Engineer: The target is an anti-sigma factor antagonist from Bacillaceae: MNISVKLLQESTRVKGDITGEIDAFTAPILREKLAEINVTENLYIELNLKDVSYMDSTGLGVFVGFYKSVNASNGHLELTGLSSRLKRLFDITGLGEIMDIRTASEEVKIDETV

The starting binder is a nanobody: QVQLQESGGGLVQAGGSLRLSCAASGSISGIAAMGWYRQAPGKQRELLASILSDGVTLYADSVKDRFTISRDNAKNTVYLQINSLKPEDTAVYYCNSALFGRDEDAPDYWGQGTQVTVSS

A model of the two together, with the target as the first chain:
């Protein structure tokens, strides 16, 4: 079970690329990496999940916890690049109604408007 | 298969409180999350709160200061405490359970709902 988390923090934005599987064995690594982000007011955080091949409820809990932390500091969290299966996990728990989540196909459609 | 039974709804004056209950039975070991939703007449069903199997909770912004979700694992029951009720909170309140698996068709289950009516 492997996970890779690559973060690039600029003054008003953080971009992250998450790769691998997110489960009980890898979730602590993800939590520690996300905790490195210095969340300030108006910070915009985009986490790209296109290379996340698997996620369970433990992984879902990591993102929910991070969302709450970001929101408490008046930042914004966007999750991008999700497969339809990963999106469904957020949808059936109701979290897709609260969190800003986009699948890979939605991103392509948005870019096409330019 | 999971069965959900809501209770605790009723008629209450504005400013009042209710505690809604959702008892889960059946094949409950696989439940990854339970949540509360509501649907007012003419409106779409909306999420109010969700509680994950690890205890993490999340709330819709519209209710986060007034509603509290909690769970009693011994009774397999999830509660929604709804305080400072307003007439716009009038709706049918539904409990949901979501099950995770490795399958594409992760199922969810719904109760029949409990009516909450808030008089002005």
């Amino acid at each position: 079970m492997n996970i890779s988390v690559k973060l690039l923090q600029e003054s008003t934005r953080v971009k992250g690329d998450i790769t691998g599987e997110i489960d009980a064995f890898t979730a602590p690594i993800l939590r520690e990496k996300l905790a490195e982000i210095n969340v300030t007011e108006n910070l915009y955080i985009e986490l790209n999940l296109k290379d996340v091949s698997y996620m369970d409820s433990t992984g879902l809990g990591v993102f929910v916890g991070f969302y709450k932390s970001v929101n408490a500091s008046n930042g914004h969290l966007e999750l991008t690049g999700l497969s339809s299966r990963l999106k469904r996990l957020f949808d059936i728990t109701g979290l897709g109604e609260i969190m800003d989540i986009r699948t890979a196909s939605e991103e392509v459609k948005i870019d096409e408007t330019v | 298969q999971v069965q959900l039974q809501e209770s605790g709804g009723g008629l209450v004056q504005a400013g009042g409180s209710l505690r809604l209950s959702c008892a889960a039975s059946g094949s409950i070991s696989g439940i990854a999350a339970m949540g509360w939703y509501r649907q007012a007449p003419g409106k779409q069903r909306e999420l109010l709160a969700s509680i994950l199997s690890d205890g993490v909770t999340l709330y819709a912004d519209s209710v986060k200061d007034r509603f509290t979700i909690s769970r009693d694992n011994a009774k397999n029951t999830v509660y929604l405490q709804i305080n400072s009720l307003k007439p716009e909170d009038t709706a049918v309140y539904y409990c949901n359970s979501a099950l995770f698996g490795r399958d594409e068709d992760a199922p969810d289950y719904w109760g029949q709902g409990t009516q909450v009516t808030v008089s002005s």

Numbering runs sequentially along each chain, not by an antibody scheme. Where does the nanobody sit?

Analyst: On a mostly helical face, where the target's Leu60, Val64, Leu89, Ile92, Leu95 and Ile98 offer hydrophobic surface, bordered by polar residues such as Asp56, Arg85 and Arg88. CDR2, CDR3 and part of the framework supply most contacts. Every structure and outcome here is a model's prediction, unverified by measurement.

Engineer: Is the binder improved by Phe100→Tyr/Arg102→Glu?

Analyst: It appears not; predicted binding worsens sharply. In CDR3, Phe100 lies against the target's Leu60, Leu89 and Ile92, while Arg102 rests on target Tyr54. The variant has no reliable placement, so the added hydroxyl and the charge reversal cannot be judged separately.

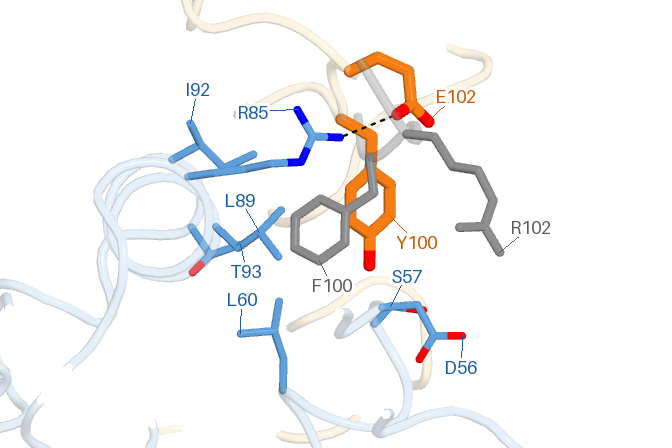
Phe100→Tyr/Arg102→Glu near target Leu60, Arg85, Leu89 and Ile92, with old side chains gray, new ones orange and target residues blue. The close-ups each come from a single predicted structure, whose polar contacts are dashed; only those that persist from model to model count as bonds in the text.

Engineer: Should Phe100→Glu alone be considered a gain-of-binding variant?

Analyst: No, the predicted loss is large, and again the model cannot place the binder confidently. In this sequence, trading a ring for a charge beside hydrophobic target residues probably costs too much.

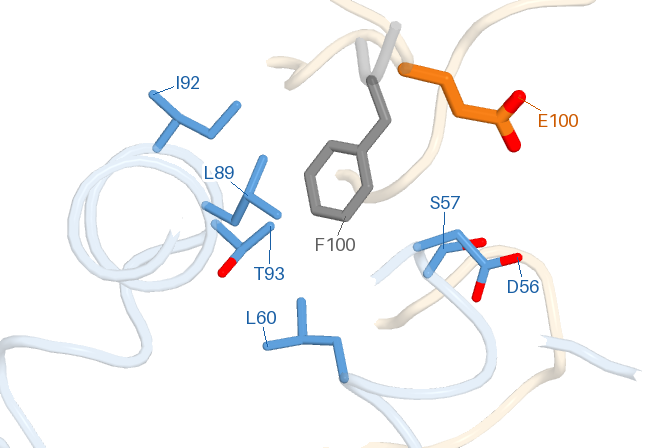
Phe100→Glu laid onto the earlier pose, near target Asp56, Leu60, Leu89 and Ile92.

Engineer: How does Leu58→Ile/Gly101→Arg compare with the starting design?

Analyst: It probably outperforms it, and becomes the current lead. In CDR2, Ile58 keeps leucine's contacts with target Val64, Leu95 and Ile98 but leaves Tyr67 and Lys68. In CDR3, Arg101 retains glycine's backbone hydrogen bond to target Arg85. These contacts don't explain the gain or assign it to either swap.

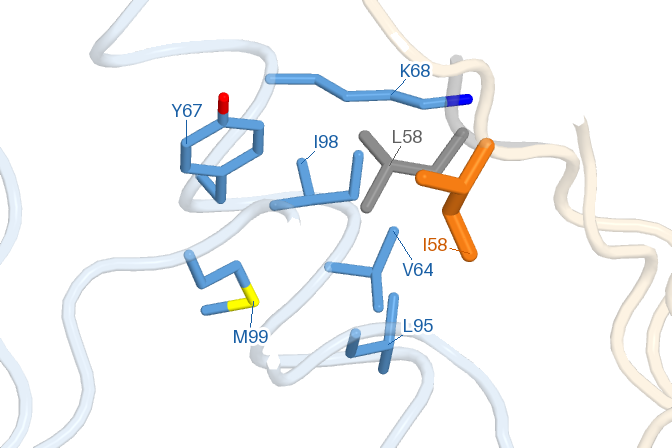
Leu58→Ile among target Val64, Tyr67, Lys68, Leu95 and Ile98.

Engineer: Give me a call on Ile58→Ser/Tyr59→Ala: keep, cut, or indifferent?

Analyst: Cut; predicted binding falls steeply, with no dependable pose. Ile58 covers target Val64, Leu95 and Ile98, whereas its neighbor Tyr59 only grazes Ile98. A small, polar serine on that hydrophobic patch is the likelier problem, though neither swap is isolated.

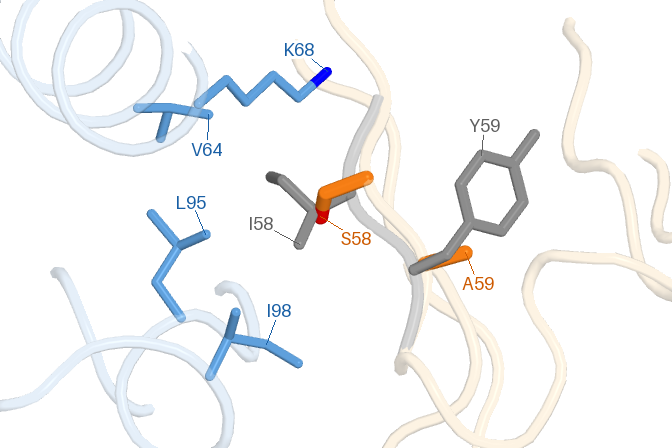
Ile58→Ser/Tyr59→Ala laid onto the earlier pose, near target Val64, Leu95 and Ile98.

Engineer: Does Phe100→Glu/Ala106→Pro improve the binder?

Analyst: It appears so, by a wide margin, and this is now the current lead. Glu100 leaves target Leu60, Ile92 and Thr93, stays against Asp56 and Leu89, and hydrogen-bonds to Tyr54. Pro106 keeps alanine's backbone bond to target Arg88 and adds packing against Arg88 and Leu89.

Proline may stiffen CDR3 in a shape that accommodates the glutamate, which fared badly alone. But Ile58 and Arg101 are also present now, so proline cannot take sole credit.

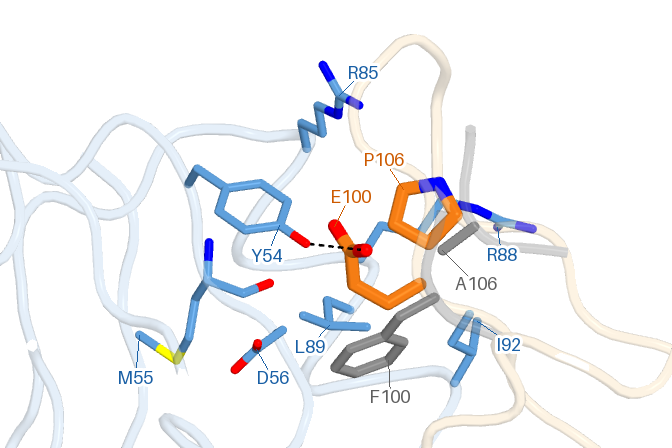
Phe100→Glu/Ala106→Pro near target Tyr54, Asp56, Arg88 and Leu89.

Engineer: Is Arg102→Tyr/Glu104→Lys a gain-of-binding variant?

Analyst: No, it is predicted to lose heavily. Both CDR3 positions keep their backbone bonds to target Arg85, and Tyr102 still meets target Tyr54, but the salt bridge from Arg102 to target Glu21 disappears. Lys104 also brings positive charge toward that Arg85. Either change could hurt.

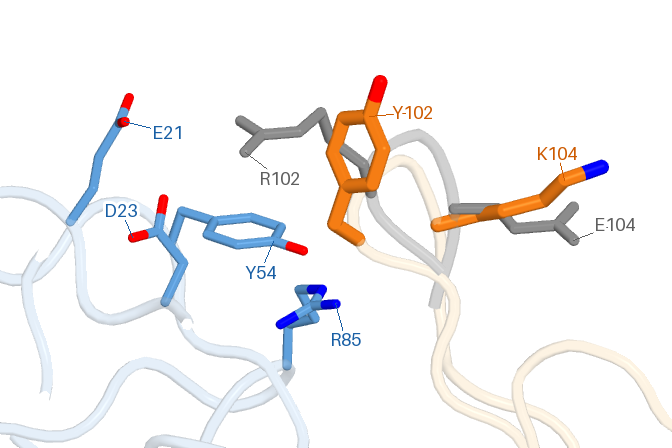
Arg102→Tyr/Glu104→Lys near target Glu21, Asp23, Tyr54 and Arg85.

Engineer: Evaluate Ser50→Arg/Glu100→Leu against the current lead.

Analyst: It probably underperforms by a long way. Ser50, in CDR2, bonds to the target's Thr93 backbone; arginine does too, and reaches the Ile92 backbone as well. Leu100 stays against target Asp56 and Leu89 but loses the hydrogen bond to Tyr54. That loss, or fitting a bulky charge at position 50, may outweigh the extra bond.

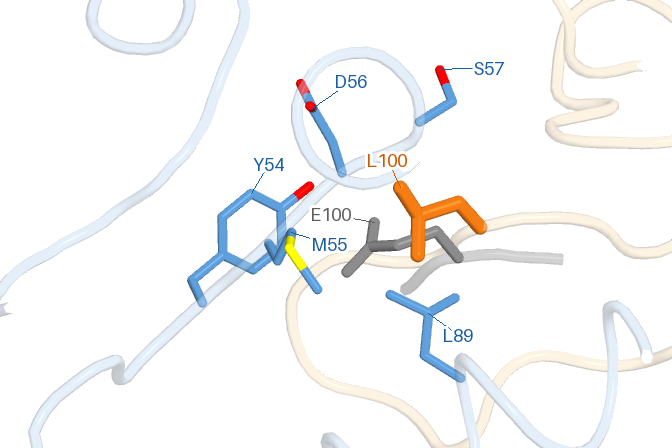
Glu100→Leu near target Tyr54, Asp56 and Leu89.

Engineer: Keep, cut, or indifferent on Asp108→Gly?

Analyst: Indifferent; predicted binding is flat, so the lead stands. Asp108, in CDR3, forms a salt bridge with target Arg88 and rests on Ile92, while glycine hardly reaches either. The bridge seems dispensable, perhaps because water competes for both charges.

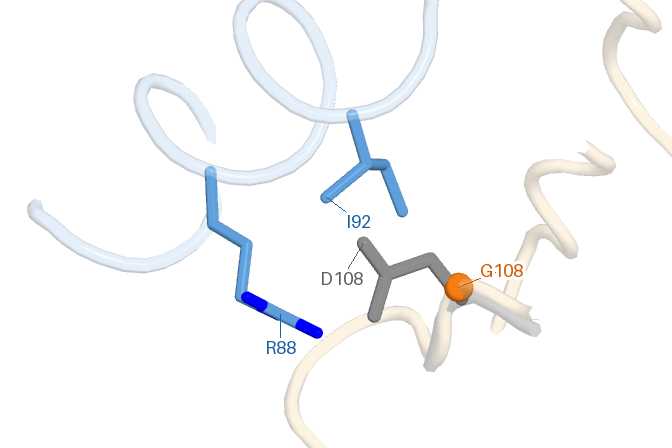
Asp108→Gly beside target Arg88 and Ile92.

Engineer: Is the binder improved by Asp105→Ser?

Analyst: It appears not; the prediction barely moves. This CDR3 aspartate only brushes target Arg85 and Arg88, and serine brushes Arg88. The binder's Glu100 picks up a salt bridge to that Arg85, possibly offsetting the missing charge.

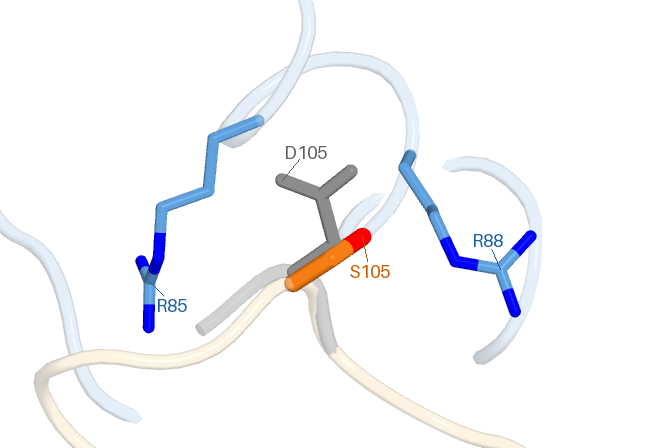
Asp105→Ser beside target Arg85 and Arg88.

Engineer: Should Asp54→Gly count as a gain of binding?

Analyst: Yes, a gain is predicted, making this the current lead. The CDR2 aspartate scarcely touches target Gly61, and glycine makes no lasting contact, so no new interaction at this position explains it. Glycine may ease the loop's turn or remove a charge with no partner.

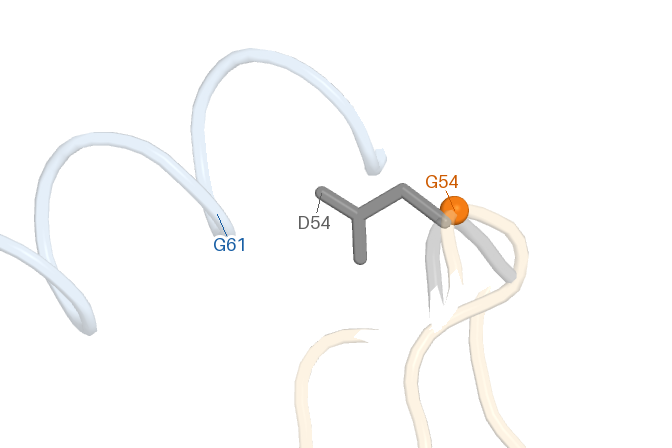
Asp54→Gly near target Gly61.

Engineer: How does Ser53→Gly/Arg101→Gly measure up to the current lead?

Analyst: It probably underperforms. CDR2 loses the hydrogen bond from Ser53 to target Ser57, while position 101 has only glancing contacts either way. The binder's Asp105 also loses a salt bridge it makes to target Arg85 in this lead. The missing bonds or looser loops could be responsible.

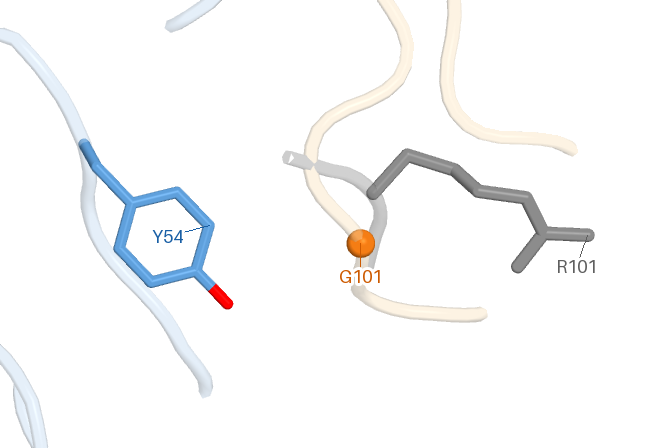
Arg101→Gly near target Tyr54.

Engineer: Your call on Ala32→Gly/Tyr59→Phe?

Analyst: Cut; expected binding drops sharply. Ala32, in CDR1, skims target Ser57 and Thr93, and glycine skims only Ser57. Position 59 grazes target Ile98 with either ring. Such small changes explain little, though CDR3 may shift: Ala98 loses its packing on target Thr93, and Pro106 on target Arg88.

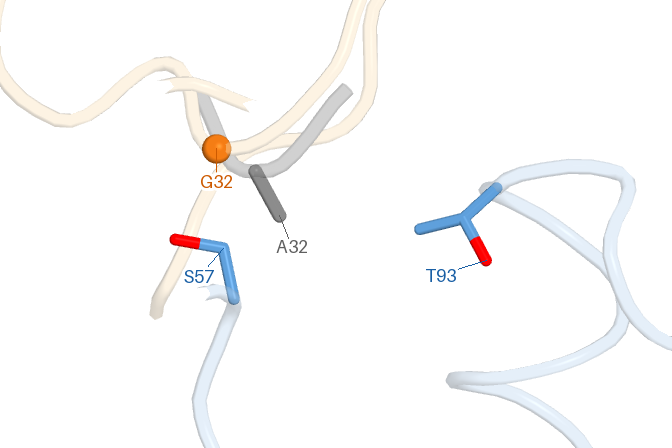
Ala32→Gly near target Ser57 and Thr93.

Engineer: Does Asn96→Arg improve the binder?

Analyst: It appears not; predicted binding stays level. At the base of CDR3, asparagine just reaches target Ile92, whereas arginine lies against it and bonds to the target's Asp91 backbone. Immobilizing a long, flexible side chain may cost what those contacts earn.

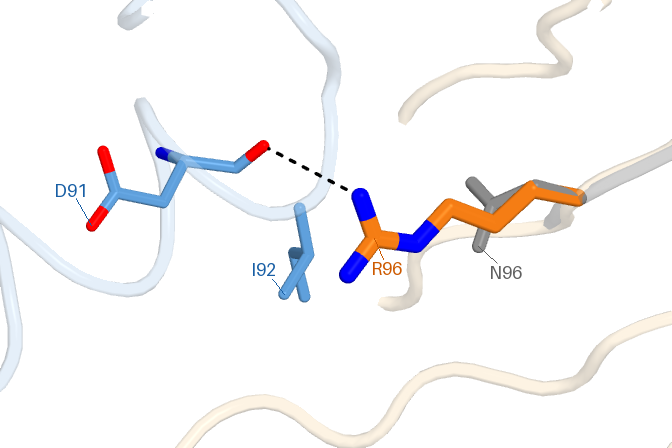
Asn96→Arg beside target Asp91 and Ile92.

Engineer: Is Tyr59→Gly/Asp108→Glu a gain-of-binding variant?

Analyst: No, it is predicted to be neutral. Glu108 still rests on target Ile92 but loses the Arg88 salt bridge, which again looks optional. Gly59 grazes target Ile98 as tyrosine does, suggesting the ring contributes little.

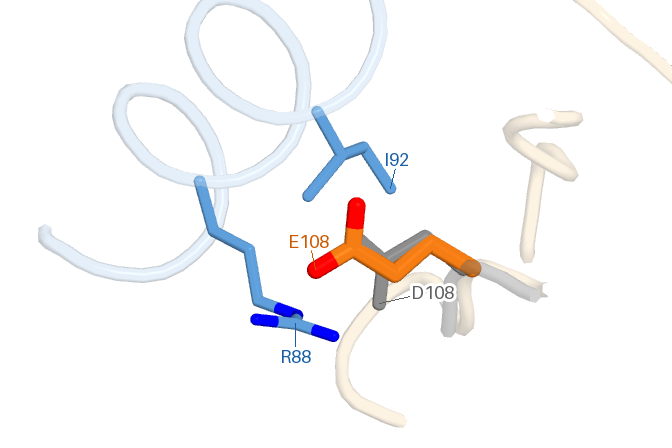
Asp108→Glu beside target Arg88 and Ile92.

Engineer: Evaluate Val56→His/Asp105→Glu against the current lead.

Analyst: It probably matches it. In CDR2, His56 keeps valine's contact with target Val64 and adds packing and a hydrogen bond to the target's Gly61 backbone. Glu105 trades the salt bridge with target Arg85 for contact with Arg88. The effects may cancel, or both be small.

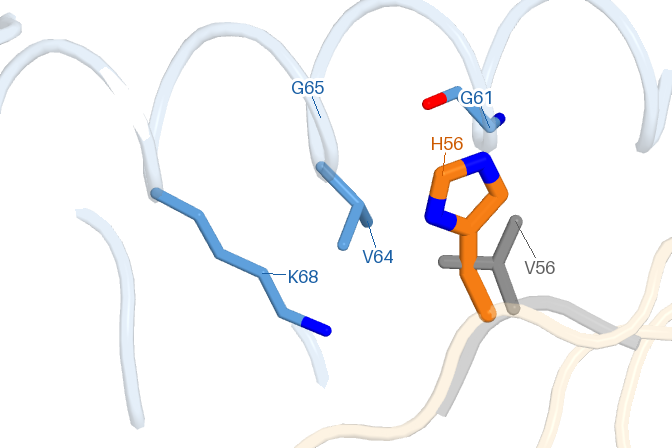
Val56→His near target Gly61, Val64 and Lys68.

Engineer: Keep, cut, or indifferent on Ser50→Gly/Arg102→Pro?

Analyst: Cut; predicted binding collapses, and no trustworthy pose remains. Glycine removes the hydroxyl that can bond to the target's Thr93 backbone. Proline cannot reproduce arginine's salt bridge to target Glu21, and may distort CDR3. Their shares of the loss are unknown.

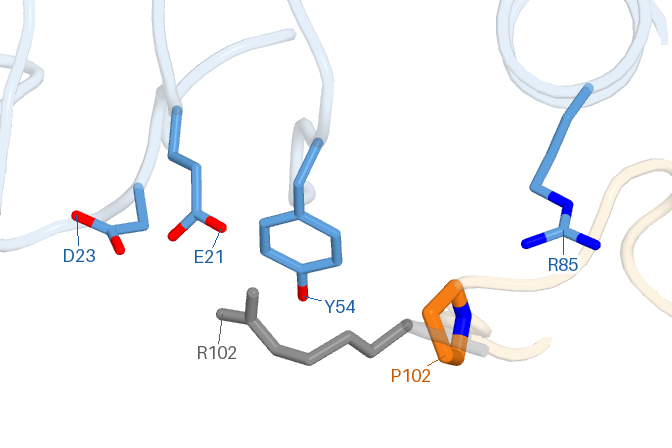
Arg102→Pro laid onto the earlier pose, near target Glu21, Asp23, Tyr54 and Arg85.

Engineer: Is the binder improved by Ala33→Asn/Tyr59→Met?

Analyst: It appears not; modelled binding is much weaker. Position 33, in CDR1, still sits against target Thr93, and 59 still grazes target Ile98, but Ile58 loses contact with target Leu95. Since a variant with Gly59 holds level, the larger, polar Asn33 is the stronger suspect, perhaps through crowding.

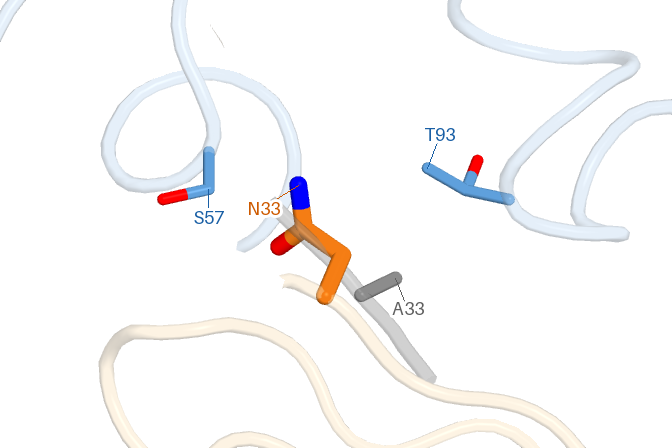
Ala33→Asn near target Ser57 and Thr93.

Engineer: Should Ile58→Trp/Glu104→Gln be considered a gain?

Analyst: No, it loses predicted binding. Tryptophan extends isoleucine's coverage of target Val64 and Leu95 to Thr93, Gly94 and Ile98, but framework Leu47 loses its backbone bond to target Glu97. Gln104 keeps the backbone bond to target Arg85 while dropping a complementary charge. Either bulk or lost attraction could account for it.

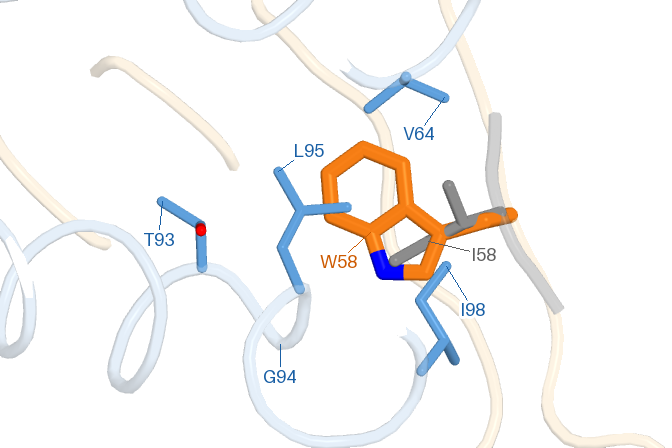
Ile58→Trp among target Val64, Thr93, Gly94, Leu95 and Ile98.

Engineer: Which design comes out best overall?

Analyst: The one carrying Asp54→Gly/Leu58→Ile/Phe100→Glu/Gly101→Arg/Ala106→Pro. It is predicted to bind far better than the start, with a confidently modelled interface: QVQLQESGGGLVQAGGSLRLSCAASGSISGIAAMGWYRQAPGKQRELLASILSGGVTIYADSVKDRFTISRDNAKNTVYLQINSLKPEDTAVYYCNSALERRDEDPPDYWGQGTQVTVSS

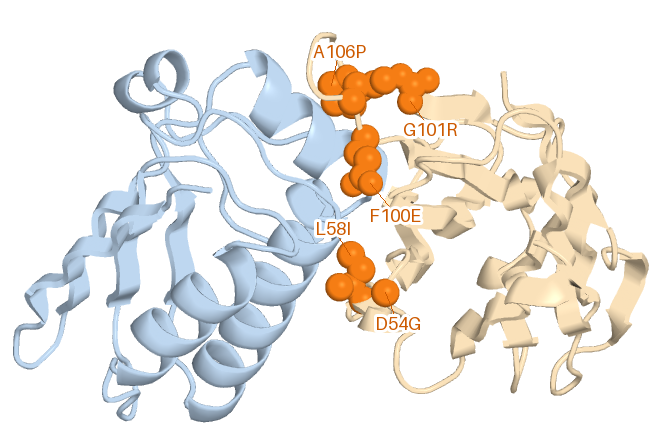
The final complex, with the target pale blue, the binder pale orange and side chains that differ from the start as orange spheres.

Engineer: So what does this target want from a binder?

Analyst: The predictions favor a medium-sized hydrophobe at binder position 58 over target Val64 and Leu95, flanked by Leu47 on target Ile98 and Leu52 on target Leu60. They favor small residues around target Thr93, namely Ala33, Ser50 and Ala98, and in CDR2, Ser53 bonded to target Ser57 with glycine next at 54.

In CDR3, they favor Arg102 reaching target Glu21 and Tyr54, acidic Glu104 near target Arg85, and Pro106 against target Arg88 and Leu89. Glu100 is favored only in combination. In the final model it bonds to the target's Ser57 backbone but sits close to the like charge of Asp56, so it is no general recipe. Positions 56, 59, 96, 105 and 108 look more forgiving.

The predictions argue against serine or tryptophan at 58, extra bulk at 33 or 50, glycine at 32, and giving up the charges at 102 and 104. Those warnings all come from paired swaps, so each is an inference. Throughout, more contacts alone do not ensure better predicted binding.